The binder covers a mostly helical surface of its target, a PH domain-containing protein from a Saprospiraceae bacterium. Leucines and aromatic side chains lie across this surface, mixed with polar and charged ones. The binder is a nanobody of 123 residues.

Target sequence: MGDNLFPEYSEQFLEDADHEKKWLAIIQQRVEELLEKDPGLLFSHLYRLDVEESILQSILKNVSANQLPTAISEEIWKRQKARIMSRKNNPQGWILDSDF

Starting binder: QVQLVESGGGLVQAGGSLRLSCAASGATSSLLLMTWFRQAPGKEREFVAAVFLGGGYTTYLPSVKGRFTISRDNAKNTVYLQMSSLKPEDTAVYYCGGMTLKPGTSGNNYNYWGQGTQVTVSS

The two are predicted to dock like this:
């Protein structure tokens, strides 16, 4: 699984609705666990994914407690998809930090 | 830039109750959640409970779930830990921590800490 807290989404499955659904379900369960047991680790990973603080603050303010894992998981998906799209638009890629 | 001050600790008999307070002041808009930790002498600091400052989501250490309740008063920038059915093993210094999105120099997201308040539960 590499050294990420969440499995990375493979671009070969970009238009595969069943794979996306399965991946999101795994992420939701993991987010629920981290919110309960280690929210610091969750937020450290969100920071490394470049989730903007204003977006996270909005989610935390506006989303009900029982929908919070889903909302965070969708944001993780958006960041993963943005990375895939960036690689397709720039095939050489850029090294952004030491863990990339 | 954020200061956290705990209060409400003291001596109480087993089965009793206490309410701890953690007042936050300064640039508090950067805080995502506030957390209670505890540390008994010679032991590692242990997570107790957290509350998210945006939506009020809460989490608890399993051994305190049902006995402790974390809550907040946004108007006062204060978080409370209501402790009931206290046991001698709850004896510790209780610390309030403030978490931000960006990690601090220590590499974790708990960038602000209070000085602690002692809770002692006698048998």
């Amino acid at each position: 699984m590499g050294d990420n807290l969440f499995p990375e989404y493979s671009e070969q499955f970009l238009e595969d609705a069943d794979h996306e659904k399965k991946w999101l379900a795994i992420i939701q369960q993991r987010v629920e666990e981290l919110l309960e047991k280690d929210p610091g680790l969750l937020f450290s990973h969100l920071y490394r994914l470049d989730v903007e603080e204003s977006i996270l603050q909005s989610i935390l303010k506006n989303v009900s407690a029982n929908q919070l894992p889903t909302a965070i998981s969708e944001e993780i998906w958006k960041r993963q998809k943005a990375r895939i799209m960036s690689r397709k638009n720039n095939p050489q890629g850029w090294i952004l930090d030491s863990d990339f | 830039q954020v200061q956290l001050v705990e209060s409400g600790g003291g001596l109480v008999q087993a089965g009793g109750s206490l309410r701890l307070s953690c007042a936050a002041s300064g640039a508090t808009s950067s805080l995502l959640l506030m957390t209670w930790f505890r540390q008994a002498p010679g032991k590692e600091r242990e997570f107790v409970a957290a509350v998210f400052l945006g939506g009020g989501y809460t989490t608890y250490l399993p051994s305190v779930k049902g006995r402790f309740t974390i809550s907040r008063d946004n108007a006062k920038n204060t978080v409370y830990l209501q402790m009931s059915s206290l046991k001698p093993e709850d004896t510790a210094v209780y610390y309030c921590g403030g978490m931000t999105l960006k990690p601090g120099t220590s590499g974790n997201n708990y960038n602000y800490w209070g000085q602690g308040t002692q809770v002692t539960v006698s048998s």

Every structure and binding outcome here comes from computation, not experiment. Residues are numbered sequentially along each chain, with no antibody numbering scheme. Each variant makes its replacements in the binder and is compared with the running best, initially the starting design.

Q: What does L to I at position 32, in CDR1, do?

A: Predicted affinity is about the same, so leucine stays. Leucine rests against target F43, Q57 and L60. Isoleucine keeps the hydrophobic partners and lets go of Q57, which binder L101 picks up. Either greasy shape seems to serve.

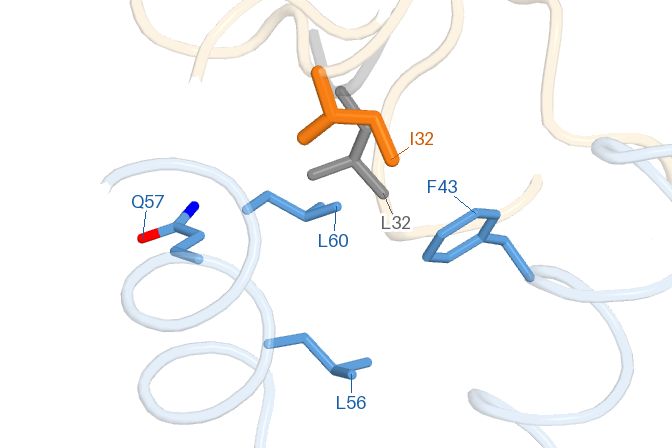
L to I at position 32 beside target F43, L56, Q57 and L60, with the old side chain gray, the new one orange and target residues blue. Throughout, dashed lines are the polar contacts of just the one model drawn; a bond that most other predictions lack is treated as absent in the text.

Q: How does G to P at position 104, in CDR3, fare?

A: It is expected to enhance affinity greatly, and becomes the running best. Glycine has no lasting contact, whereas proline lies against target Y47, which binder L101 and K102 release. Proline pairs well with aromatic rings and restricts the backbone, so it may both add contact and steady the loop.

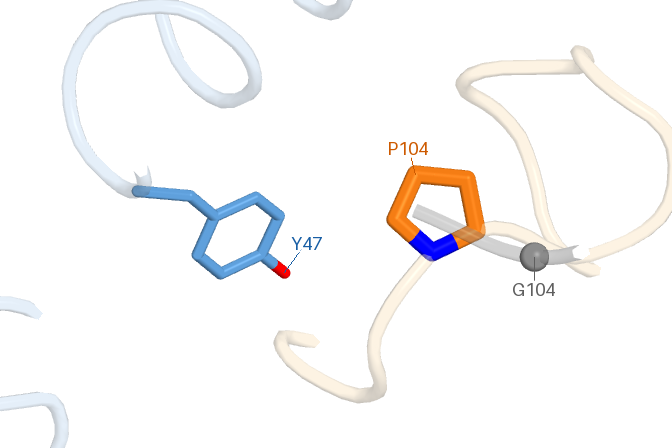
G to P at position 104, with target Y47.

Q: What about L to T at position 33, G to L at position 55 and G to N at position 56 together?

A: The variant is far less likely to bind, by the model, and is dropped. Binder L33 had grazed target P39, while the CDR2 glycines sat lightly against the region around target A65. The new complex cannot be placed reliably. Crowding or backbone strain is plausible, but no single replacement can be blamed.

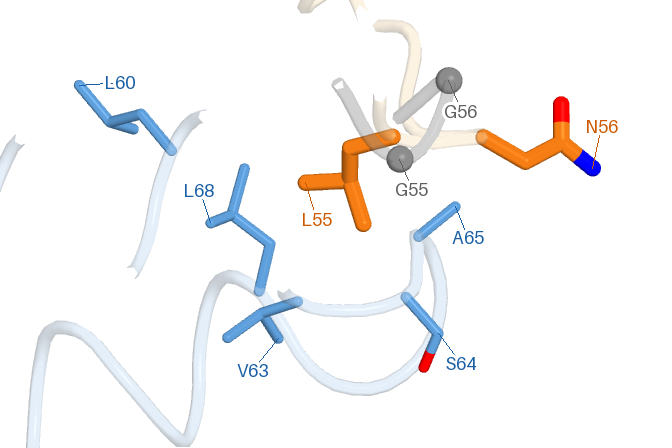
G to L at position 55 and G to N at position 56, laid onto the earlier pose, near target L60, V63, S64, A65 and L68.

Q: And Y to F at position 110, in CDR3?

A: This is expected to reduce affinity sharply, and tyrosine is retained. Tyrosine hydrogen-bonds to target D38 and the backbone of target G40. With phenylalanine, the model finds no trustworthy binding arrangement. Only the hydroxyl is removed, which suggests that it helps anchor the binder.

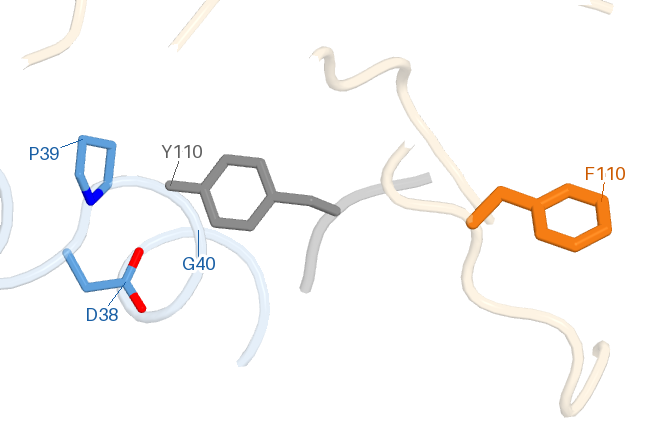
Y to F at position 110, laid onto the earlier pose, with target D38, P39 and G40.

Q: What follows from L to H at position 31, in CDR1?

A: The variant comes out behind in the prediction and is set aside. Neither side chain holds a contact with the target. Elsewhere, binder F52 loses target L35 and P39 while CDR3 gains contacts. The effect may be indirect, through loop shape.

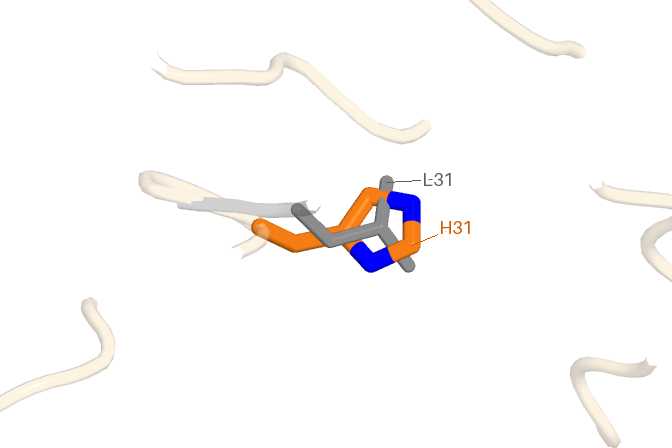
L to H at position 31, with the old binder laid onto the new pose and no target residue close enough to draw.

Q: How does P to R at position 103, in CDR3, compare?

A: It is more likely to bind, by the model, and takes over as the running best. Proline only brushes target Y47, and arginine makes no steady contact in this pose. Binder F52 also loses target P39, so the contacts do not explain the gain.

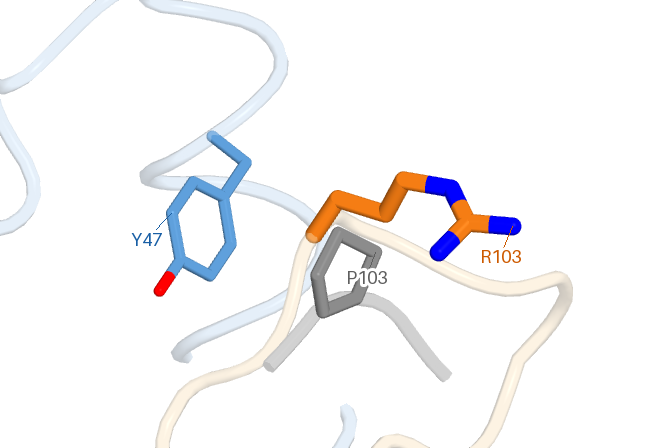
P to R at position 103, with target Y47.

Q: What happens with L to F at position 101, in CDR3?

A: The variant comes out far behind in the prediction, so it is not kept. Leucine touches target F43, Y47, L56, Q57 and L60, with a backbone hydrogen bond to Y47. Phenylalanine keeps Y47 and L56 and reaches L46, V51 and E53, but gives up the rest, including the bond. Binder L32 also loses target L60 and K61. In these surroundings, the ring seems to disturb the fit.

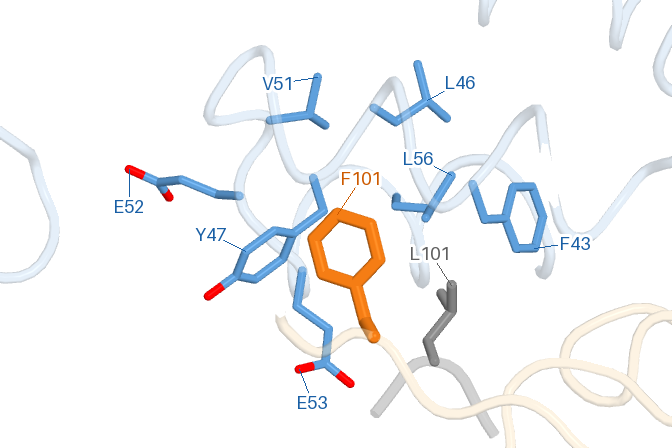
L to F at position 101 among target F43, L46, Y47, V51, E52, E53 and L56.

Q: What about G to K at position 55, in CDR2?

A: A large drop in affinity is expected, and glycine stays. Glycine skims target L60, K61, V63 and A65, while lysine lies against K61 and N62. Neighboring positive charges may repel. The earlier variant with leucine here also fell far behind, so a need for glycine's small size or flexibility could fit both.

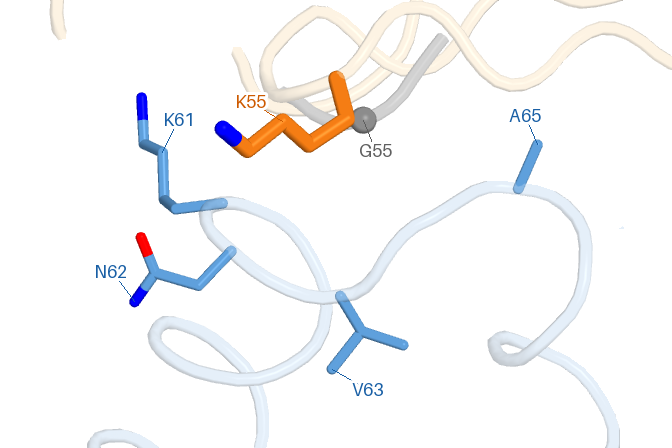
G to K at position 55, with target K61, N62, V63 and A65.

Q: What comes of combining F to Y at position 52, G to A at position 56 and L to F at position 101?

A: The combination is expected to enhance affinity, and all three enter the running best. The pose shifts. Binder Y52 keeps phenylalanine's contacts with target L35, F43 and L60, trades L68 for P39, and hydrogen-bonds to the backbone of L35. Binder A56 settles against target A65, which glycine only grazed. Binder F101 now retains target F43, which it lost when introduced alone. The credit cannot be divided, but the ring's value evidently depends on its context.

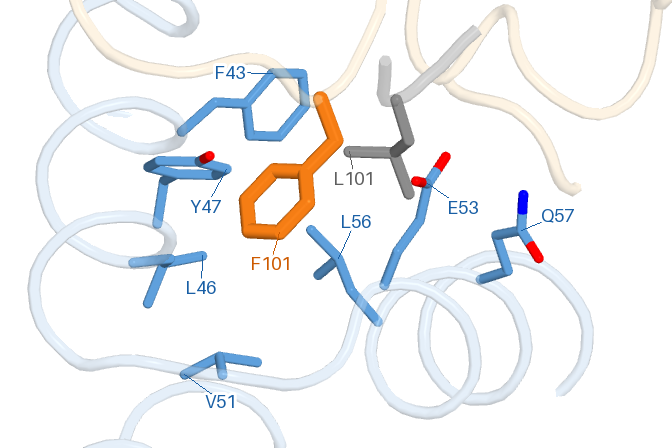
L to F at position 101, with target F43, L46, Y47, V51, E53, L56 and Q57.

Q: Where does P to L at position 104 lead?

A: The prediction is essentially level, and proline remains. Proline contacts target S44 and Y47. Leucine leaves Y47 for G40 and L41, and adds a backbone hydrogen bond to S44. Binder R103, however, comes close to the like-charged target R48, perhaps offsetting that. Since leucine does as well, proline's rigidity appears not to be essential.

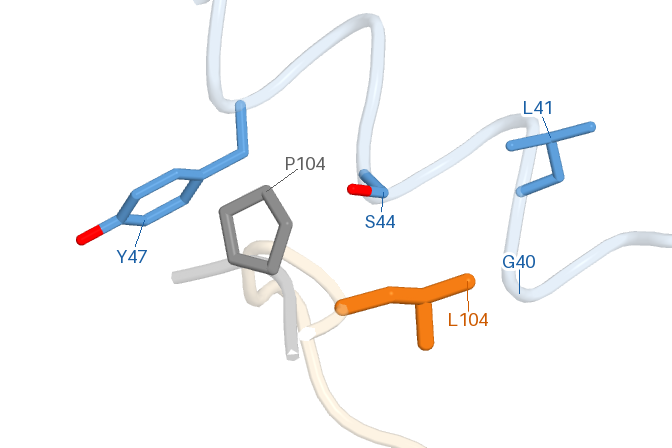
P to L at position 104, with target G40, L41, S44 and Y47.

Q: How does Y to W at position 52, in CDR2, fare?

A: It is much less likely to bind, by the model, and is discarded. Tryptophan touches the same target L35, P39, F43 and L60, but loses the hydrogen bond to the L35 backbone. That loss, perhaps along with the extra bulk, is a likely cause.

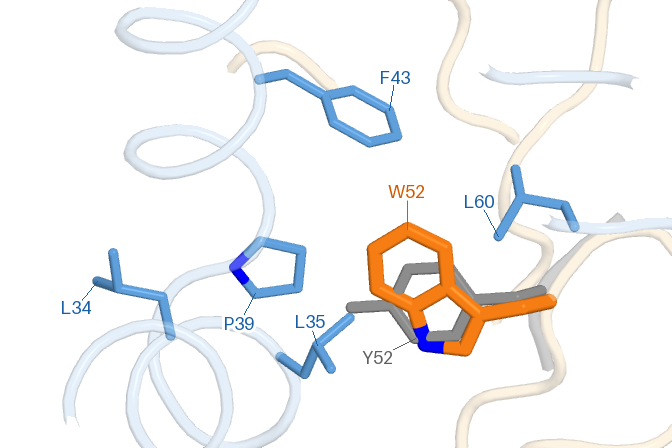
Y to W at position 52, with target L34, L35, P39, F43 and L60.

Q: What does G to R at position 54, in CDR2, do?

A: It is expected to reduce affinity greatly, so glycine is kept. Glycine's backbone hydrogen-bonds to that of target L60. Arginine bonds to the K61 backbone instead, and also to target Q57. Meanwhile, binder S29 loses its bond to Q57, and binder Y52 its bond to target L35. The new bonds seem to displace better ones.

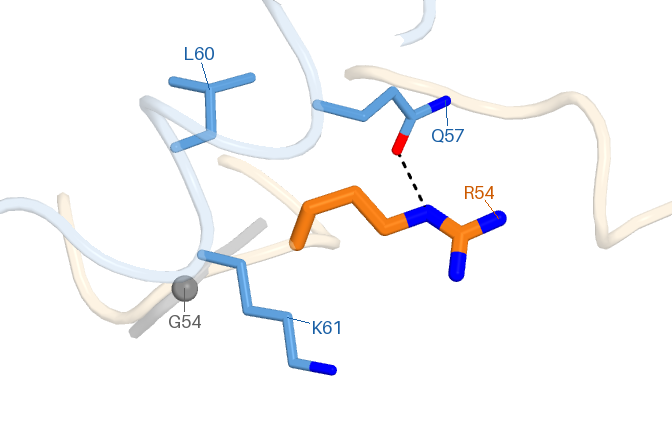
G to R at position 54, with target Q57, L60 and K61.

Q: And F to M at position 101?

A: Expected affinity hardly moves, and phenylalanine stays. Methionine keeps target L46, Y47, E53 and L56 and exchanges F43 for V51, while binder R103 and P104 slip off Y47. A flexible hydrophobic chain apparently fills this site about as well as a ring.

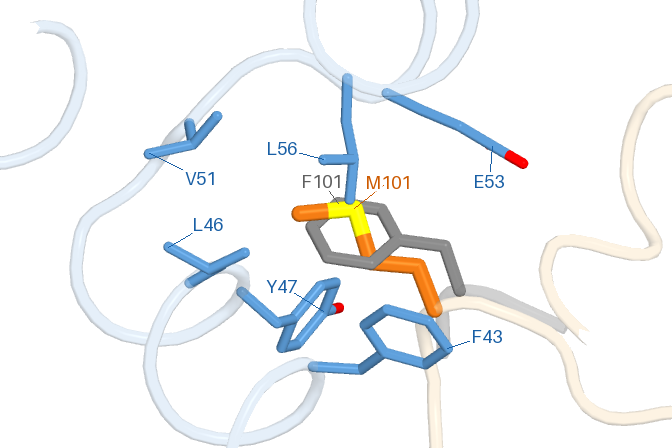
F to M at position 101, with target F43, L46, Y47, V51, E53 and L56.

Q: What about A to G at position 56, Y to L at position 57 and R to G at position 103?

A: Together they come out far behind in the prediction, and none is kept. Binder position 56 loses target A65. Leucine at 57 keeps target A65 and L68 but not L35, and position 103 loses target Y47, where arginine had come to rest. The pose shifts, and the hydrogen bonds from binder S29 and Y52 disappear. Any of these losses could contribute.

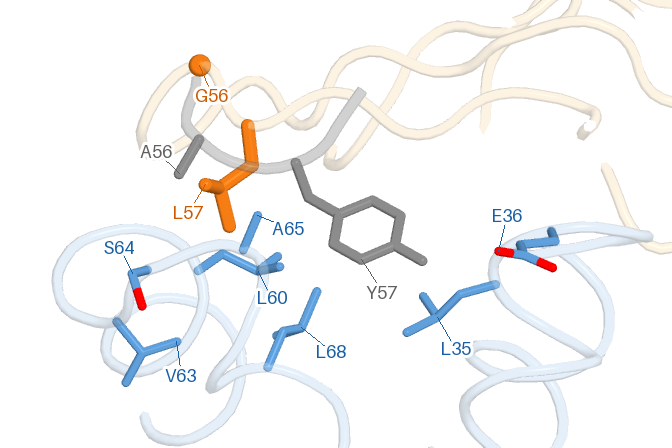
Y to L at position 57 and A to G at position 56, with target L35, E36, L60, V63, S64, A65 and L68.

Q: What happens with L to S at position 33, Y to L at position 52 and R to G at position 103?

A: This variant is less likely to bind, by the model, and the running best stands. Serine gives up leucine's contact with target P39. Binder L52 only grazes the hydrophobic patch and lacks the bond to target L35, while binder positions 103 and 104 both leave target Y47. Smaller side chains probably leave the interface underfilled, though their separate effects are unknown.

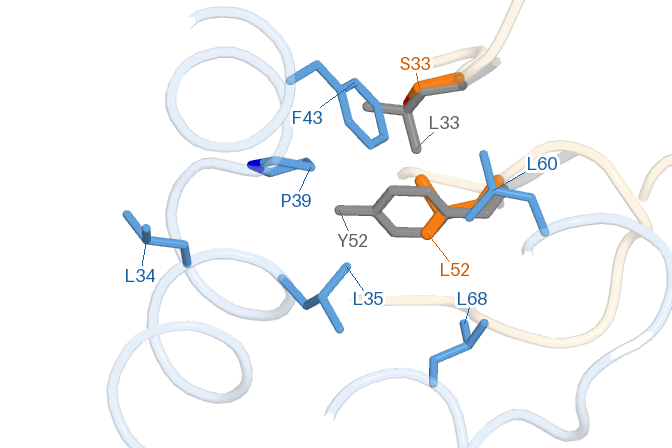
Y to L at position 52 and L to S at position 33, with target L34, L35, P39, F43, L60 and L68.

Q: How do S to W at position 29, S to G at position 30 and T to Y at position 59 compare?

A: The prediction shows no real difference, so they are not adopted. Binder position 29 still hydrogen-bonds to target Q57 through its backbone, which needs no particular side chain. Position 30 still brushes target E53 and Q57, and position 59 still meets target E36. The larger rings find no new partners.

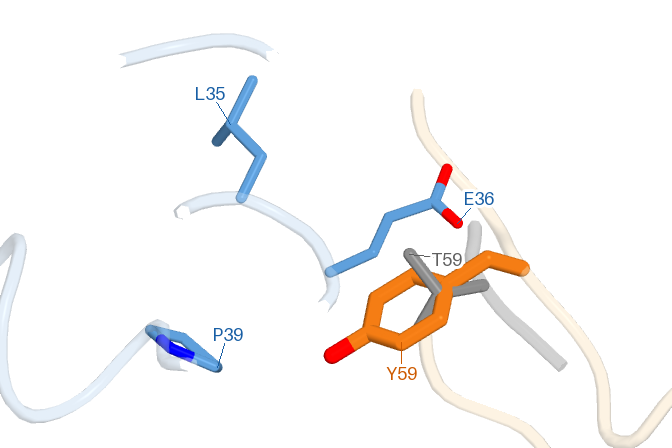
T to Y at position 59, with target L35, E36 and P39.

The overall best carries F to Y at position 52, G to A at position 56, L to F at position 101, P to R at position 103 and G to P at position 104. It comes out far ahead of the start in the prediction, with a confidently modelled interface.

Final binder: QVQLVESGGGLVQAGGSLRLSCAASGATSSLLLMTWFRQAPGKEREFVAAVYLGGAYTTYLPSVKGRFTISRDNAKNTVYLQMSSLKPEDTAVYYCGGMTFKRPTSGNNYNYWGQGTQVTVSS

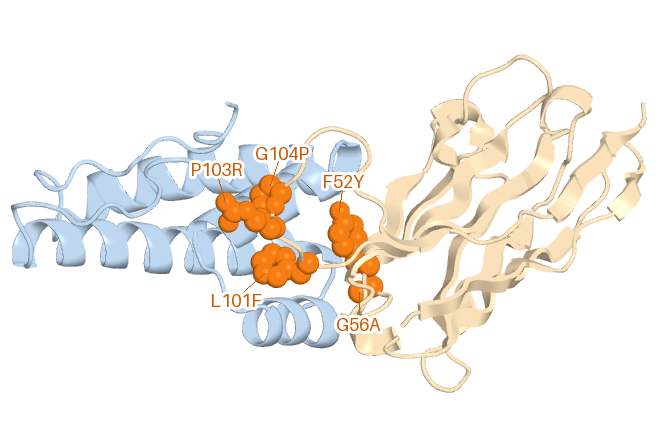
The final complex, with the target pale blue, the binder pale orange and side chains that differ from the start as orange spheres.

For this target, the predictions favor hydrophobic coverage held in place by well-positioned hydrogen bonds. Binder position 52 suits tyrosine, which covers target L35, P39, F43 and L60 and bonds to the L35 backbone. Position 32 takes leucine or isoleucine against target F43 and L60, while binder A56 and Y57 cover the area around target A65. In CDR3, phenylalanine or methionine at 101 fits beside target Y47 and L56 once Y52 and A56 are present. Proline or leucine is favored over glycine at 104, and arginine over proline at 103, the latter for unclear reasons.

The predictions also favor keeping binder L31, the hydroxyl of Y110 and the glycines at 54 and 55. They argue against long, positively charged side chains at those glycines, tryptophan at 52, and shrinking several contact residues at once.